# Tuning a minibinder against a SatD family protein

The target is a SatD family protein from Balneolaceae, possibly a single domain of it. The binder is a 67-residue minibinder. Nothing here is measured in a laboratory: structures and effects on binding all come from a model.

Target sequence: MNKLIVLIADIEDSKKLSNKEREKLQNDLSILLEALNNESRTIVSPYTITLGDEFQAVFKSAEGICTDILKILAGLYPVRVRFSVGVGEINTPINKEQAIGMDGPAFHAARKGIEVLKESGFLFYLGVAGQDLPVIDLINNSLQLLSKQVRGWNKNRLRILYMLKEGADYKAITEELDISKTAFYKNKKAASLDVVRELSENMAGIINHQLKSYY

Starting binder sequence: MSRRESEEVRELRRIFRKLIRRYFEVLEQAPKSGLDAELIRRLVRKVVELYRQFIRQEARRRARRRR

Modelled complex:
């Protein structure tokens, strides 16, 4: 198993923040990433802030990545974050303490995706190193549709979705978020959250297939 | 009815057309790649459902602006 998943993220429009706003953002991000590192079952190199408003992690499989993305978007709301997923080899030893000092095709694919996102204005990208397959384009077109939806979501919609992905029931969600039953079902229906959850699971399955695919 | 669609609807339709073209290409290659064709079909069914929801939402917003 030499293929891994690199997630590289950067904060949209971070240069427009005041010095005080930027400091608060970095503190909030640091706390959030520490919690994600403690919760993960699939991280092999923990979320690490690399260049102030950029951070990255390495995963052995895809199934937790969407939940992490939703938690980051909700935790930094209304700040937006670009997420690029790169699948491929890592040619260096894996740093289990911090996601720094590593390199390889997976990192190159993820970094290229960040540049694509900066130009396109979408939030989500998948690259598979050395592969130009229609299935990768299919996922990217799906991610473009999701990006259009997610940009219009409020914080509670993001939180409802990641709690649903974690198996929380209606009562747990409404109590945690301090929202009414009506507000919960309005958010779920308005964004088709069950459809988005299932779509994210289908995409993770396809990404995991790419980890094991033969030439 | 105005022929003018919102820019949002035009962009969604463009993305969706690209997606459908890729879907057929993926199905052609699925037997050789070992990729589960049913997983691909489930993904596309969910994307179609999401697309239709989004189009309906844009139509409702346009109707409200006319009131």
């Amino acid at each position: 198993m030499n293929k891994l998943i690199v997630l590289i993220a950067d904060i949209e429009d971070s240069k427009k923040l005041s010095n005080k706003e930027r400091e608060k953002l970095q503190n909030d991000l640091s706390i959030l990433l520490e919690a994600l590192n403690n919760e993960s079952r699939t991280i092999v190199s923990p979320y690490t802030i690399t260049l102030g408003d950029e951070f990255q992690a390495v995963f052995k499989s895809a199934e937790g990545i969407c939940t992490d993305i939703l938690k980051i978007l909700a935790g930094l709301y209304p700040v937006r974050v670009r997420f690029s997923v790169g699948v491929g080899e890592i040619n260096t030893p894996i740093n289990k303490e911090q996601a720094i000092g590593m390199d390889g095709p997976a990192f190159h694919a993820a970094r290229k995706g960040i540049e694509v996102l900066k130009e396109s204005g979408f939030l989500f990208y998948l690259g598979v190193a050395g592969q130009d397959l229609p299935v990768i384009d299919l996922i990217n077109n799906s991610l473009q549709l999701l990006s259009k939806q997610v940009r219009g979501w409020n914080k509670n919609r993001l939180r409802i979705l990641y709690m649903l992905k974690e198996g929380a029931d209606y009562k747990a969600i409404t109590e945690e978020l301090d929202i009414s039953k009506t507000a919960f079902y309005k958010n779920k229906k308005a964004a088709s959250l069950d459809v988005v959850r299932e779509l994210s699971e289908n995409m993770a399955g396809i990404i995991n297939h790419q980890l094991k695919s033969y030439y | 009815m105005s022929r003018r669609e919102s820019e949002e609807v035009r962009e969604l339709r463009r993305i969706f057309r690209k997606l459908i073209r890729r879907y057929f290409e993926v199905l052609e290659q699925a037997p050789k790649s070992g990729l589960d064709a049913e997983l691909i079909r489930r993904l596309v069914r969910k994307v179609v459902e999401l697309y239709r929801q989004f189009i309906r939402q844009e139509a409702r917003r346009r109707a409200r602006r006319r009131r």

The starting design lays two helices across a mostly helical face of the target. Along binder helix 1, Glu8 and Glu11 form salt bridges with the target's Lys148, while Ile15, Leu19, Arg22 and Val26 follow the target's surface from Leu145 to Pro134. On binder helix 2, Leu43, Val47 and Leu50 meet a patch that includes the target's Leu138, Leu146 and Leu199.

Each trial makes substitutions in the current lead, the best binder so far, and is judged against it.

## Trial 1: Lys46→Arg and Leu50→Phe

Problem: On helix 2, Lys46 forms a salt bridge with the target's Glu198, and Leu50 touches its Leu146 and Gln149. The budget covers only variants predicted to bind better. Does Lys46→Arg with Leu50→Phe qualify?

Solution: It doesn't; predicted binding goes down. Arg46 keeps the bridge but leaves the target's Val195, and Phe50 additionally reaches its Leu145 and Val196. Binder Val26, Leu39 and Leu43 each lose some packing. The larger pair may disturb the fit, but neither substitution can be singled out.

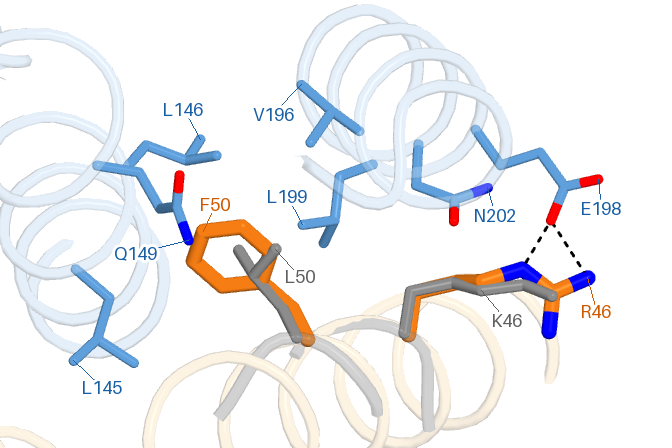
Lys46→Arg and Leu50→Phe, with old side chains gray, new ones orange, and target residues including Leu146, Gln149 and Glu198 blue. Here and below, any dashes link polar atoms that lie close in one sampled model; a bond that most other predictions lack is treated as absent in the text.

## Trial 2: Ile15→Phe and Ile40→Val

Problem: Ile15 on helix 1 nestles against the target's Phe122, Asn141, Gln144 and Leu145. Ile40 on helix 2 touches its Ile206. With Ile15→Phe and Ile40→Val, is predicted binding weaker or stronger?

Solution: Much weaker. The model cannot place the binder reliably. A rigid ring may crowd the site at position 15, or the shorter valine may loosen helix 2, but there are no dependable contacts to decide between them.

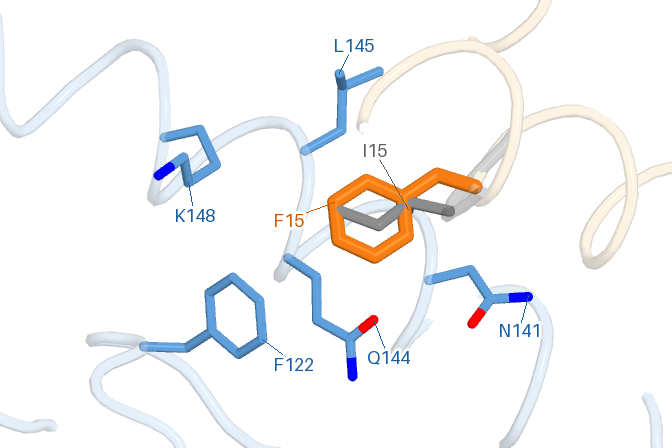
Ile15→Phe beside the target's Phe122, Asn141, Gln144 and Leu145.

## Trial 3: Lys46→His and Val47→Gln

Problem: Lys46 pairs with the target's Glu198, and its neighbor Val47 rests against the target's Leu199. True or false: Lys46→His with Val47→Gln would boost predicted affinity.

Solution: False; it falls sharply. His46 replaces the salt bridge with a hydrogen bond. Gln47 hydrogen-bonds to the target's Ser142 and Leu138 backbone, while binder Leu19 and Leu43 lose packing. Burying an amide among leucines may cost more than its bonds repay, though histidine could also contribute.

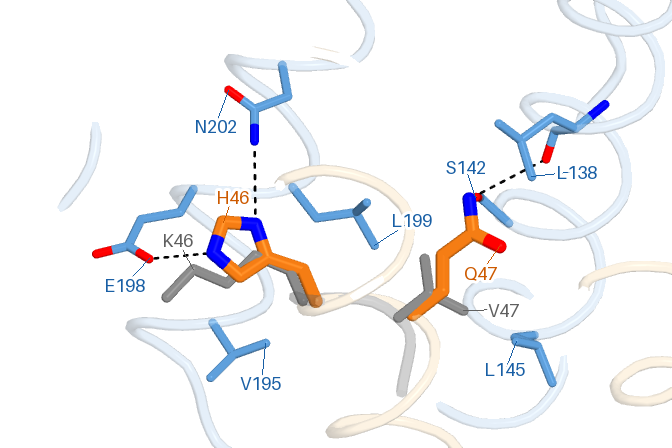
Lys46→His and Val47→Gln near the target's Leu138, Ser142, Glu198 and Leu199.

## Trial 4: Leu50→Arg

Problem: Leu50 sits against the target's Leu146 and Gln149. Does Leu50→Arg earn a place in a budget reserved for predicted gains?

Solution: It doesn't; predicted binding drops steeply, and no trustworthy binding arrangement emerges. The likely cause is a long, charged side chain in a largely nonpolar site, where it would give up water with little compensation.

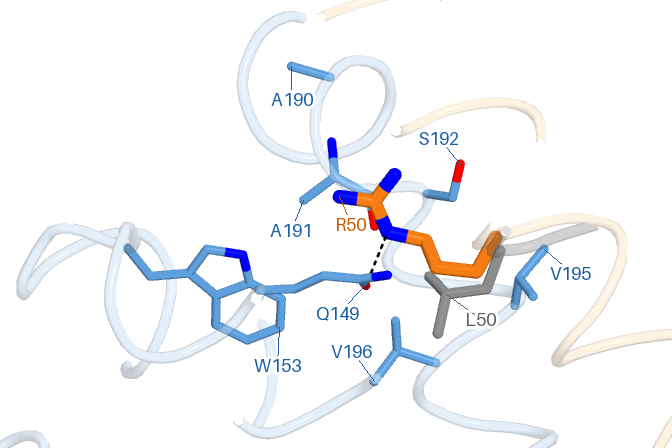
Leu50→Arg among the target's Gln149, Trp153, Val195 and Val196.

## Trial 5: Val44→Tyr

Problem: Val44 on helix 2 touches the target's Leu138. Weaker or stronger in the model: the binder with Val44→Tyr?

Solution: Stronger, and Tyr44 joins the current lead. It makes no consistent contact with the target, so the interface does not explain the gain. The ring may instead help support the binder's own helices.

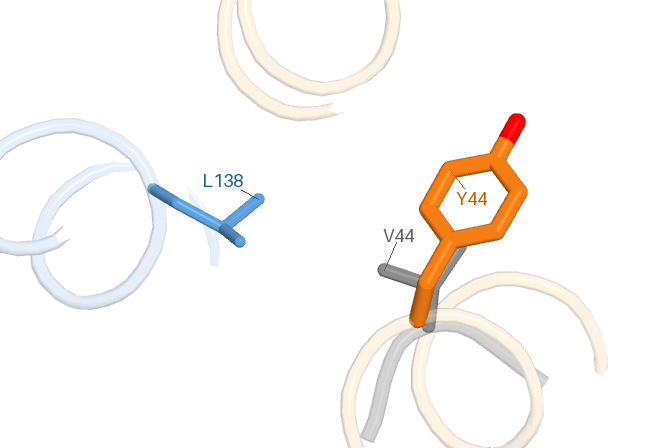
Val44→Tyr with the target's Leu138.

## Trial 6: Glu11→Ala

Problem: Glu11 on helix 1 lies against the target's Lys148 and forms a salt bridge with it. True or false: Glu11→Ala would raise computed affinity.

Solution: False; it goes down by a large margin. Ala11 still touches that lysine but cannot pair with its charge. The bridge therefore appears to be an important anchor, even with binder Glu8 nearby.

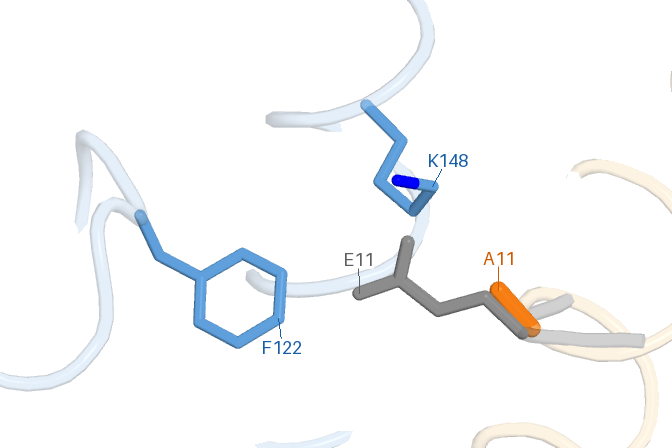
Glu11→Ala near the target's Phe122 and Lys148.

## Trial 7: Leu19→Val and Arg22→Ser

Problem: Midway along helix 1, Leu19 touches the target's Leu138, Asn141 and Ser142, and Arg22 forms a salt bridge with its Asp137. Only predicted improvements get funded. Does Leu19→Val with Arg22→Ser qualify?

Solution: It qualifies; predicted binding goes up, and both substitutions are carried forward. Val19 touches only the target's Asn141. Ser22 gives up the bridge but hydrogen-bonds to that asparagine, and binder Lys18 gains hydrogen bonds to the target's Asn141 and Gln144. Smaller side chains may let the helix settle against these polar groups, with the credit belonging to the pair.

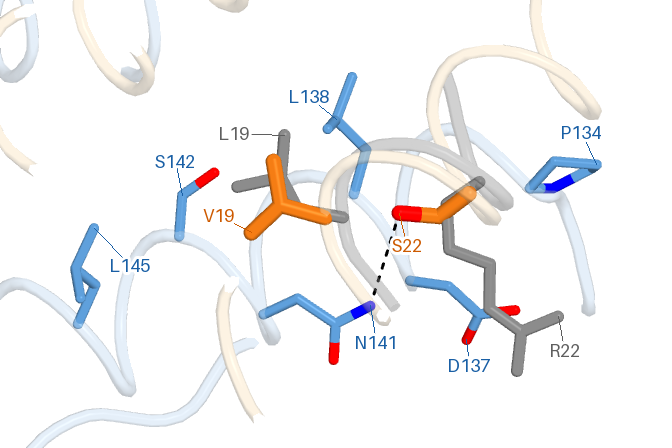
Leu19→Val and Arg22→Ser facing the target's Asp137, Leu138 and Asn141.

## Trial 8: Arg42→Met and Leu50→Asp

Problem: On helix 2, Arg42 only grazes the target's Asn202, while Leu50 meets its Leu146 and Gln149. Do Arg42→Met and Leu50→Asp make modelled binding weaker or stronger?

Solution: Far weaker. Met42 remains peripheral, and Asp50 trades packing for a hydrogen bond to the target's Gln149. The binder shifts, and its loop loses hold of the target's Gln210. Given the arginine result, charge at position 50 is the likelier culprit, though this trial does not isolate it.

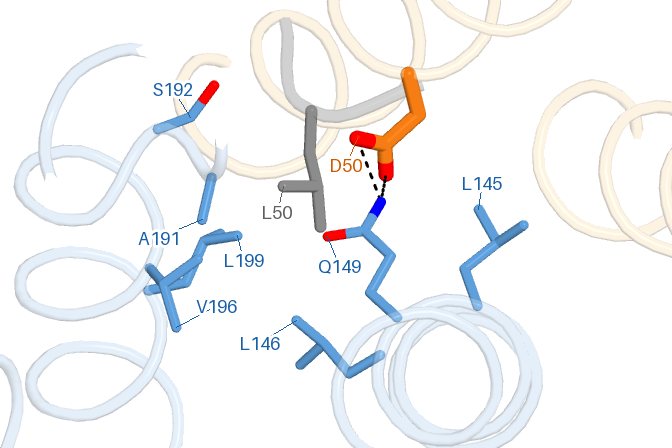
Leu50→Asp among the target's Leu145, Leu146, Gln149 and Val196.

## Trial 9: Val26→Thr and Gln57→Glu

Problem: Val26 on helix 1 touches the target's Pro134, Val135 and Leu138. Gln57 on helix 2 hydrogen-bonds to the backbone of its Ala190. True or false: Val26→Thr with Gln57→Glu would improve predicted affinity.

Solution: True, it rises, and both enter the current lead. Thr26 stays against the target's Pro134 and Val135 and hydrogen-bonds to their backbone. Glu57 still touches the target's Ala190 but loses its bond, while binder Leu50 exchanges the target's Leu146 for Val196. Adding a hydroxyl to a valine-like shape plausibly helps, although neither substitution is tested alone.

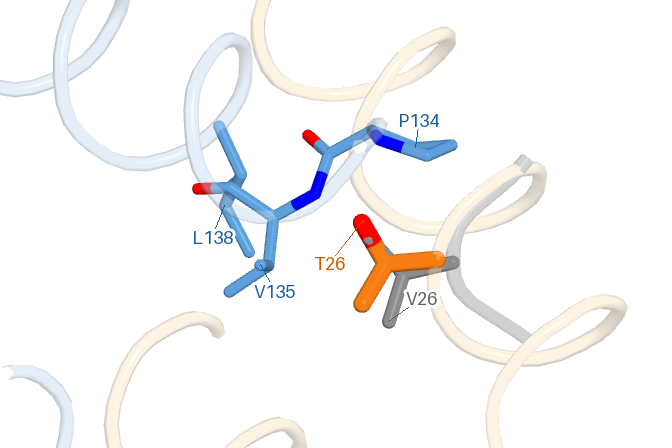
Val26→Thr beside the target's Pro134, Val135 and Leu138.

## Trial 10: Leu50→Phe

Problem: Leu50 now rests on the target's Val195 and Val196. If only a predicted gain justifies the expense, does Leu50→Phe qualify?

Solution: It doesn't; predicted binding is flat. Phe50 reaches the target's Leu145, Leu146, Gln149 and Leu199, but binder Leu43, Gln53 and Phe54 give up some existing contacts. Gains and losses appear to cancel. This casts suspicion on Arg46 in trial 1, though the current lead has changed since then.

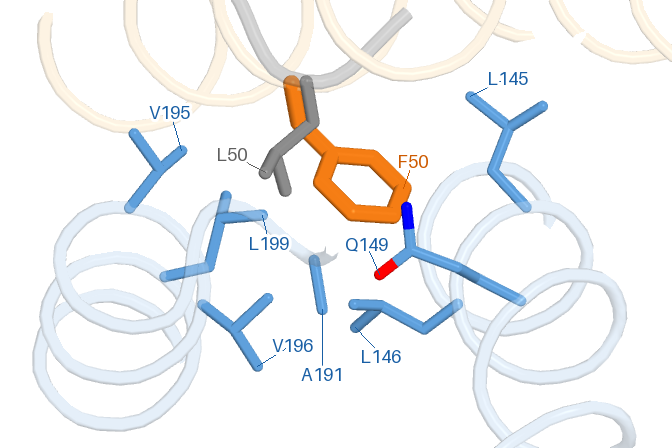
Leu50→Phe among the target's Leu145, Leu146, Val196 and Leu199.

## Trial 11: Gln29→Glu

Problem: Gln29, late in helix 1, touches the target's Pro134. Is the binder with Gln29→Glu predicted to bind more weakly or more strongly?

Solution: Neither. Glu29 makes the same contact, probably because the two side chains are nearly identical in shape and proline offers no charge to pair with.

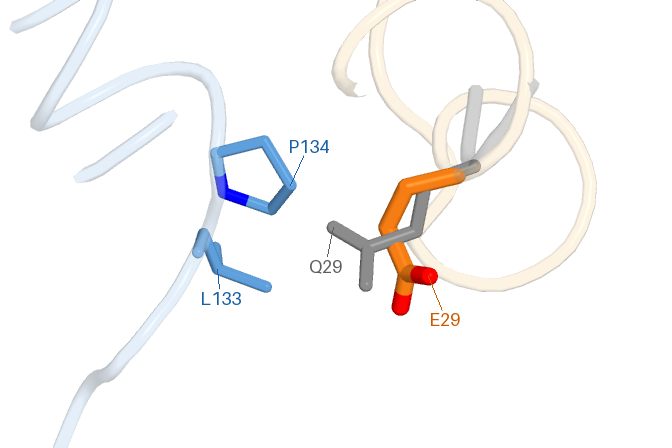
Gln29→Glu near the target's Leu133 and Pro134.

## Trial 12: Lys18→Arg and Gln29→Glu

Problem: Lys18 on helix 1 hydrogen-bonds to the target's Gln144 and, through backbone, to its Asn141. Gln29 touches its Pro134. True or false: Lys18→Arg with Gln29→Glu would boost modelled affinity.

Solution: False; it stays level. Arg18 keeps those bonds and adds a side-chain bond to the target's Asn141, while Glu29 behaves as before. Lysine seems to serve this polar patch well enough already.

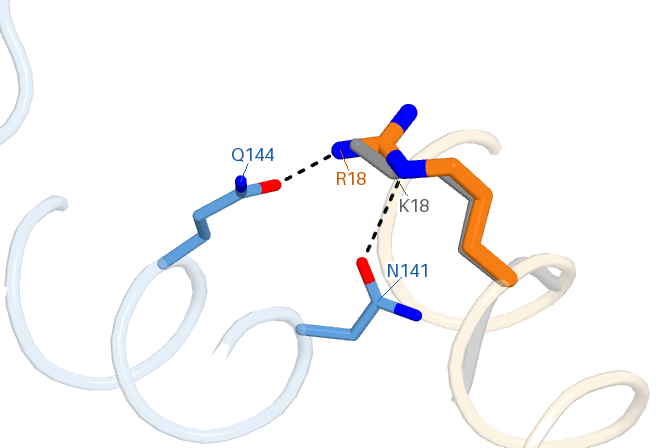
Lys18→Arg with the target's Asn141 and Gln144.

## Trial 13: Ser33→Thr and Lys46→Asn

Problem: Ser33, at the end of helix 1, has no lasting target contact. Lys46 bridges to the target's Glu198. With a budget for predicted gains only, does Ser33→Thr with Lys46→Asn qualify?

Solution: It doesn't; predicted binding holds steady. Thr33 merely brushes the target's His209 and Ser213. Asn46 keeps the packing and hydrogen-bonds to the target's Glu198, Asn202 and Leu199 backbone, which may make up for the lost bridge.

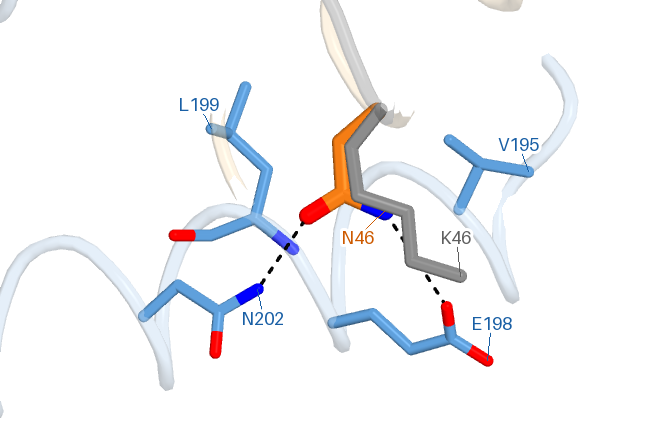
Lys46→Asn beside the target's Val195, Glu198, Leu199 and Asn202.

## Trial 14: Ser6→Arg and Leu50→Phe

Problem: Ser6, in the loop before helix 1, does not engage the target. Leu50 touches the target's Val195 and Val196. Weaker or stronger, as computed: the binder with Ser6→Arg and Leu50→Phe?

Solution: Neither. Arg6 also stays clear of the target. Phe50 again spreads across the hydrophobic patch while its neighbors lose some contacts, suggesting the same trade as in trial 10.

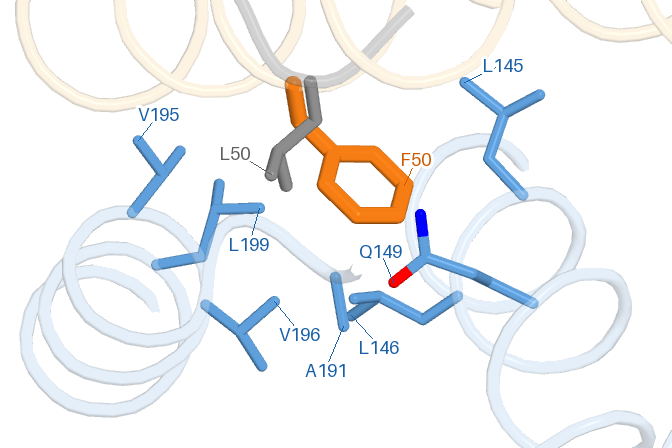
Leu50→Phe with the target's Leu145, Leu146, Val195 and Val196.

## Trial 15: Leu39→Ile and Leu50→Ile

Problem: Early in helix 2, Leu39 now only skims the target's Gln210, while Leu50 sits on its Val195 and Val196. True or false: Leu39→Ile with Leu50→Ile would raise predicted affinity.

Solution: False; it is about the same. Ile39 loses that faint contact, and Ile50 keeps both valines and adds the target's Leu199. Position 50 appears to care more about hydrophobicity than exact shape.

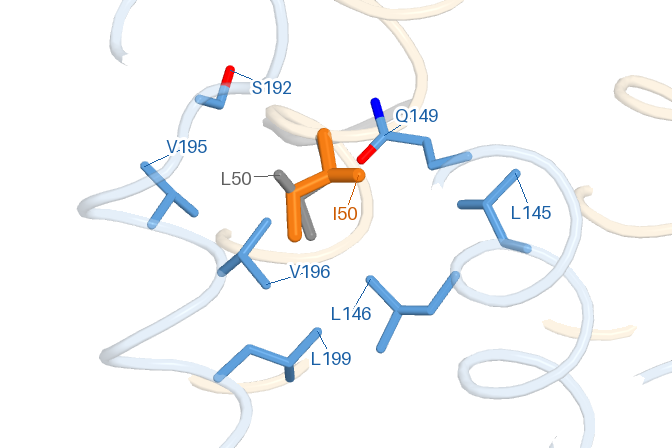
Leu50→Ile against the target's Val195, Val196 and Leu199.

## Trial 16: Asp36→Pro

Problem: Asp36, in the loop between the helices, makes a backbone hydrogen bond with the target's Gln210. Does Asp36→Pro qualify for a budget limited to predicted improvements?

Solution: It doesn't; predicted binding is essentially unchanged. Proline, which has no backbone NH, loses the bond. Binder Gly34 and Leu35 engage the target's His209 instead, so the loop seems to find an equivalent hold.

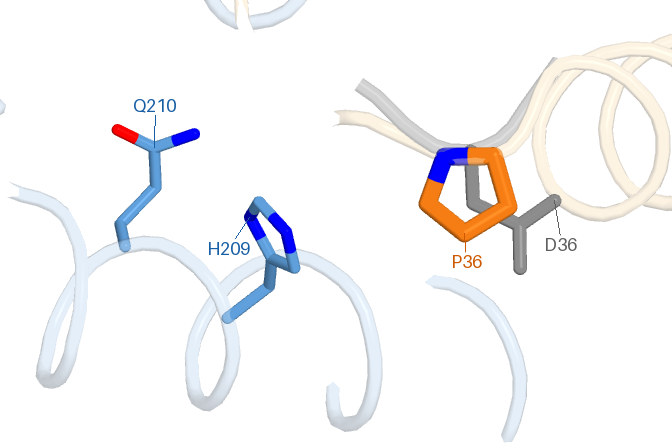
Asp36→Pro near the target's His209 and Gln210.

## Trial 17: Lys46→Asn

Problem: Lys46 lies along the target's Val195 and Leu199 and pairs with its Glu198. With Lys46→Asn alone, is expected binding weaker or stronger?

Solution: Neither. Asn46 again hydrogen-bonds to the target's Glu198, Asn202 and Leu199 backbone. This salt bridge appears replaceable, so its loss alone is unlikely to explain trial 3.

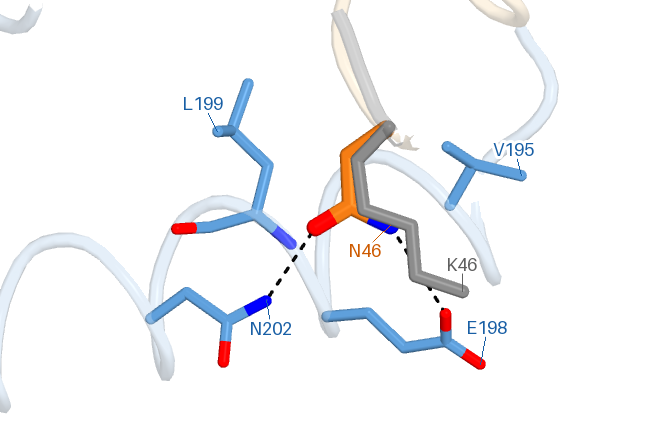
Lys46→Asn with the target's Glu198, Leu199 and Asn202.

## Trial 18: Arg42→Lys

Problem: Arg42 on helix 2 makes glancing contact with the target's Asn202. True or false: Arg42→Lys would boost predicted affinity.

Solution: False; it stays level. Lys42 keeps the same charge and the same marginal contact, so the target probably has little to distinguish them by.

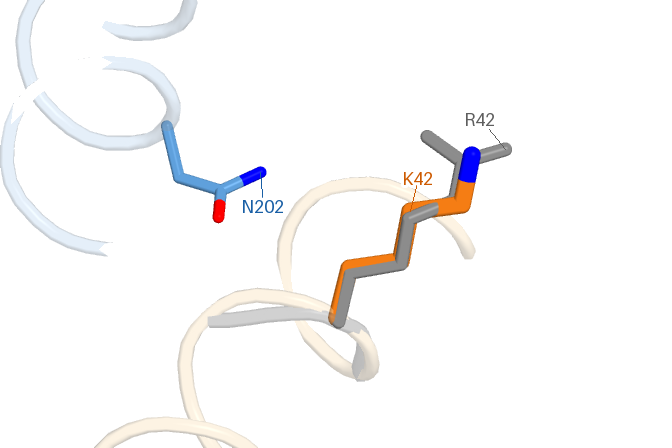
Arg42→Lys near the target's Asn202.

## The resulting design

The best design comes from trial 9 and carries Leu19→Val, Arg22→Ser, Val26→Thr, Val44→Tyr and Gln57→Glu. It is predicted to bind far better than the start, and the model is confident in its interface.

Final binder sequence: MSRRESEEVRELRRIFRKVIRSYFETLEQAPKSGLDAELIRRLYRKVVELYRQFIREEARRRARRRR

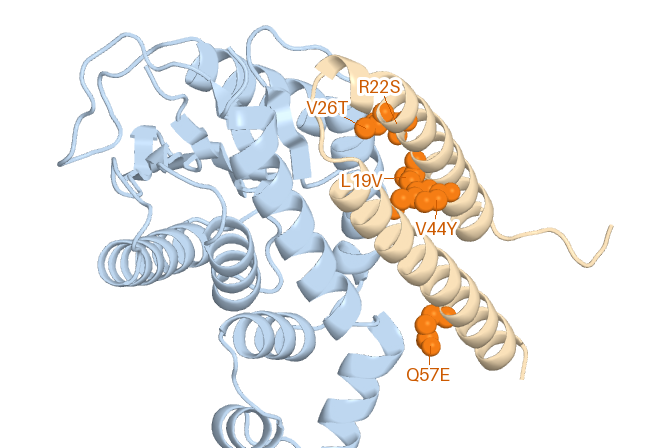
The whole final complex, with the target pale blue, the binder pale orange and side chains that differ from the start as orange spheres.

## What this target wants from a binder

On binder helix 1, the predictions favor an acidic residue at position 11, paired with the target's Lys148, and retaining Ile15 against its Phe122 and Leu145. They favor small side chains at 19 and 22 together, with lysine or arginine at 18 bonding to the target's Asn141 and Gln144. Thr26, which bonds to the target's backbone at Pro134 and Val135, is favored in combination with Glu57.

On helix 2, they favor a hydrophobic face of Leu43, Val47 and position 50 over the target's Leu138, Val195, Val196 and Leu199. Leucine, isoleucine or phenylalanine can serve at 50, and lysine or asparagine at 46, opposite the target's Glu198. Tyr44 helps for reasons the contacts leave open. Binder positions 6, 29, 33, 36, 39 and 42 tolerate modest or peripheral changes without predicted benefit.

The predictions argue most clearly against charge at binder position 50 and against removing the acid at 11. Phe15, Gln47, and arginine or histidine at 46 also warrant caution, though each appears only alongside another substitution. Added contacts alone do not assure a predicted gain, since they often come at a neighbor's expense.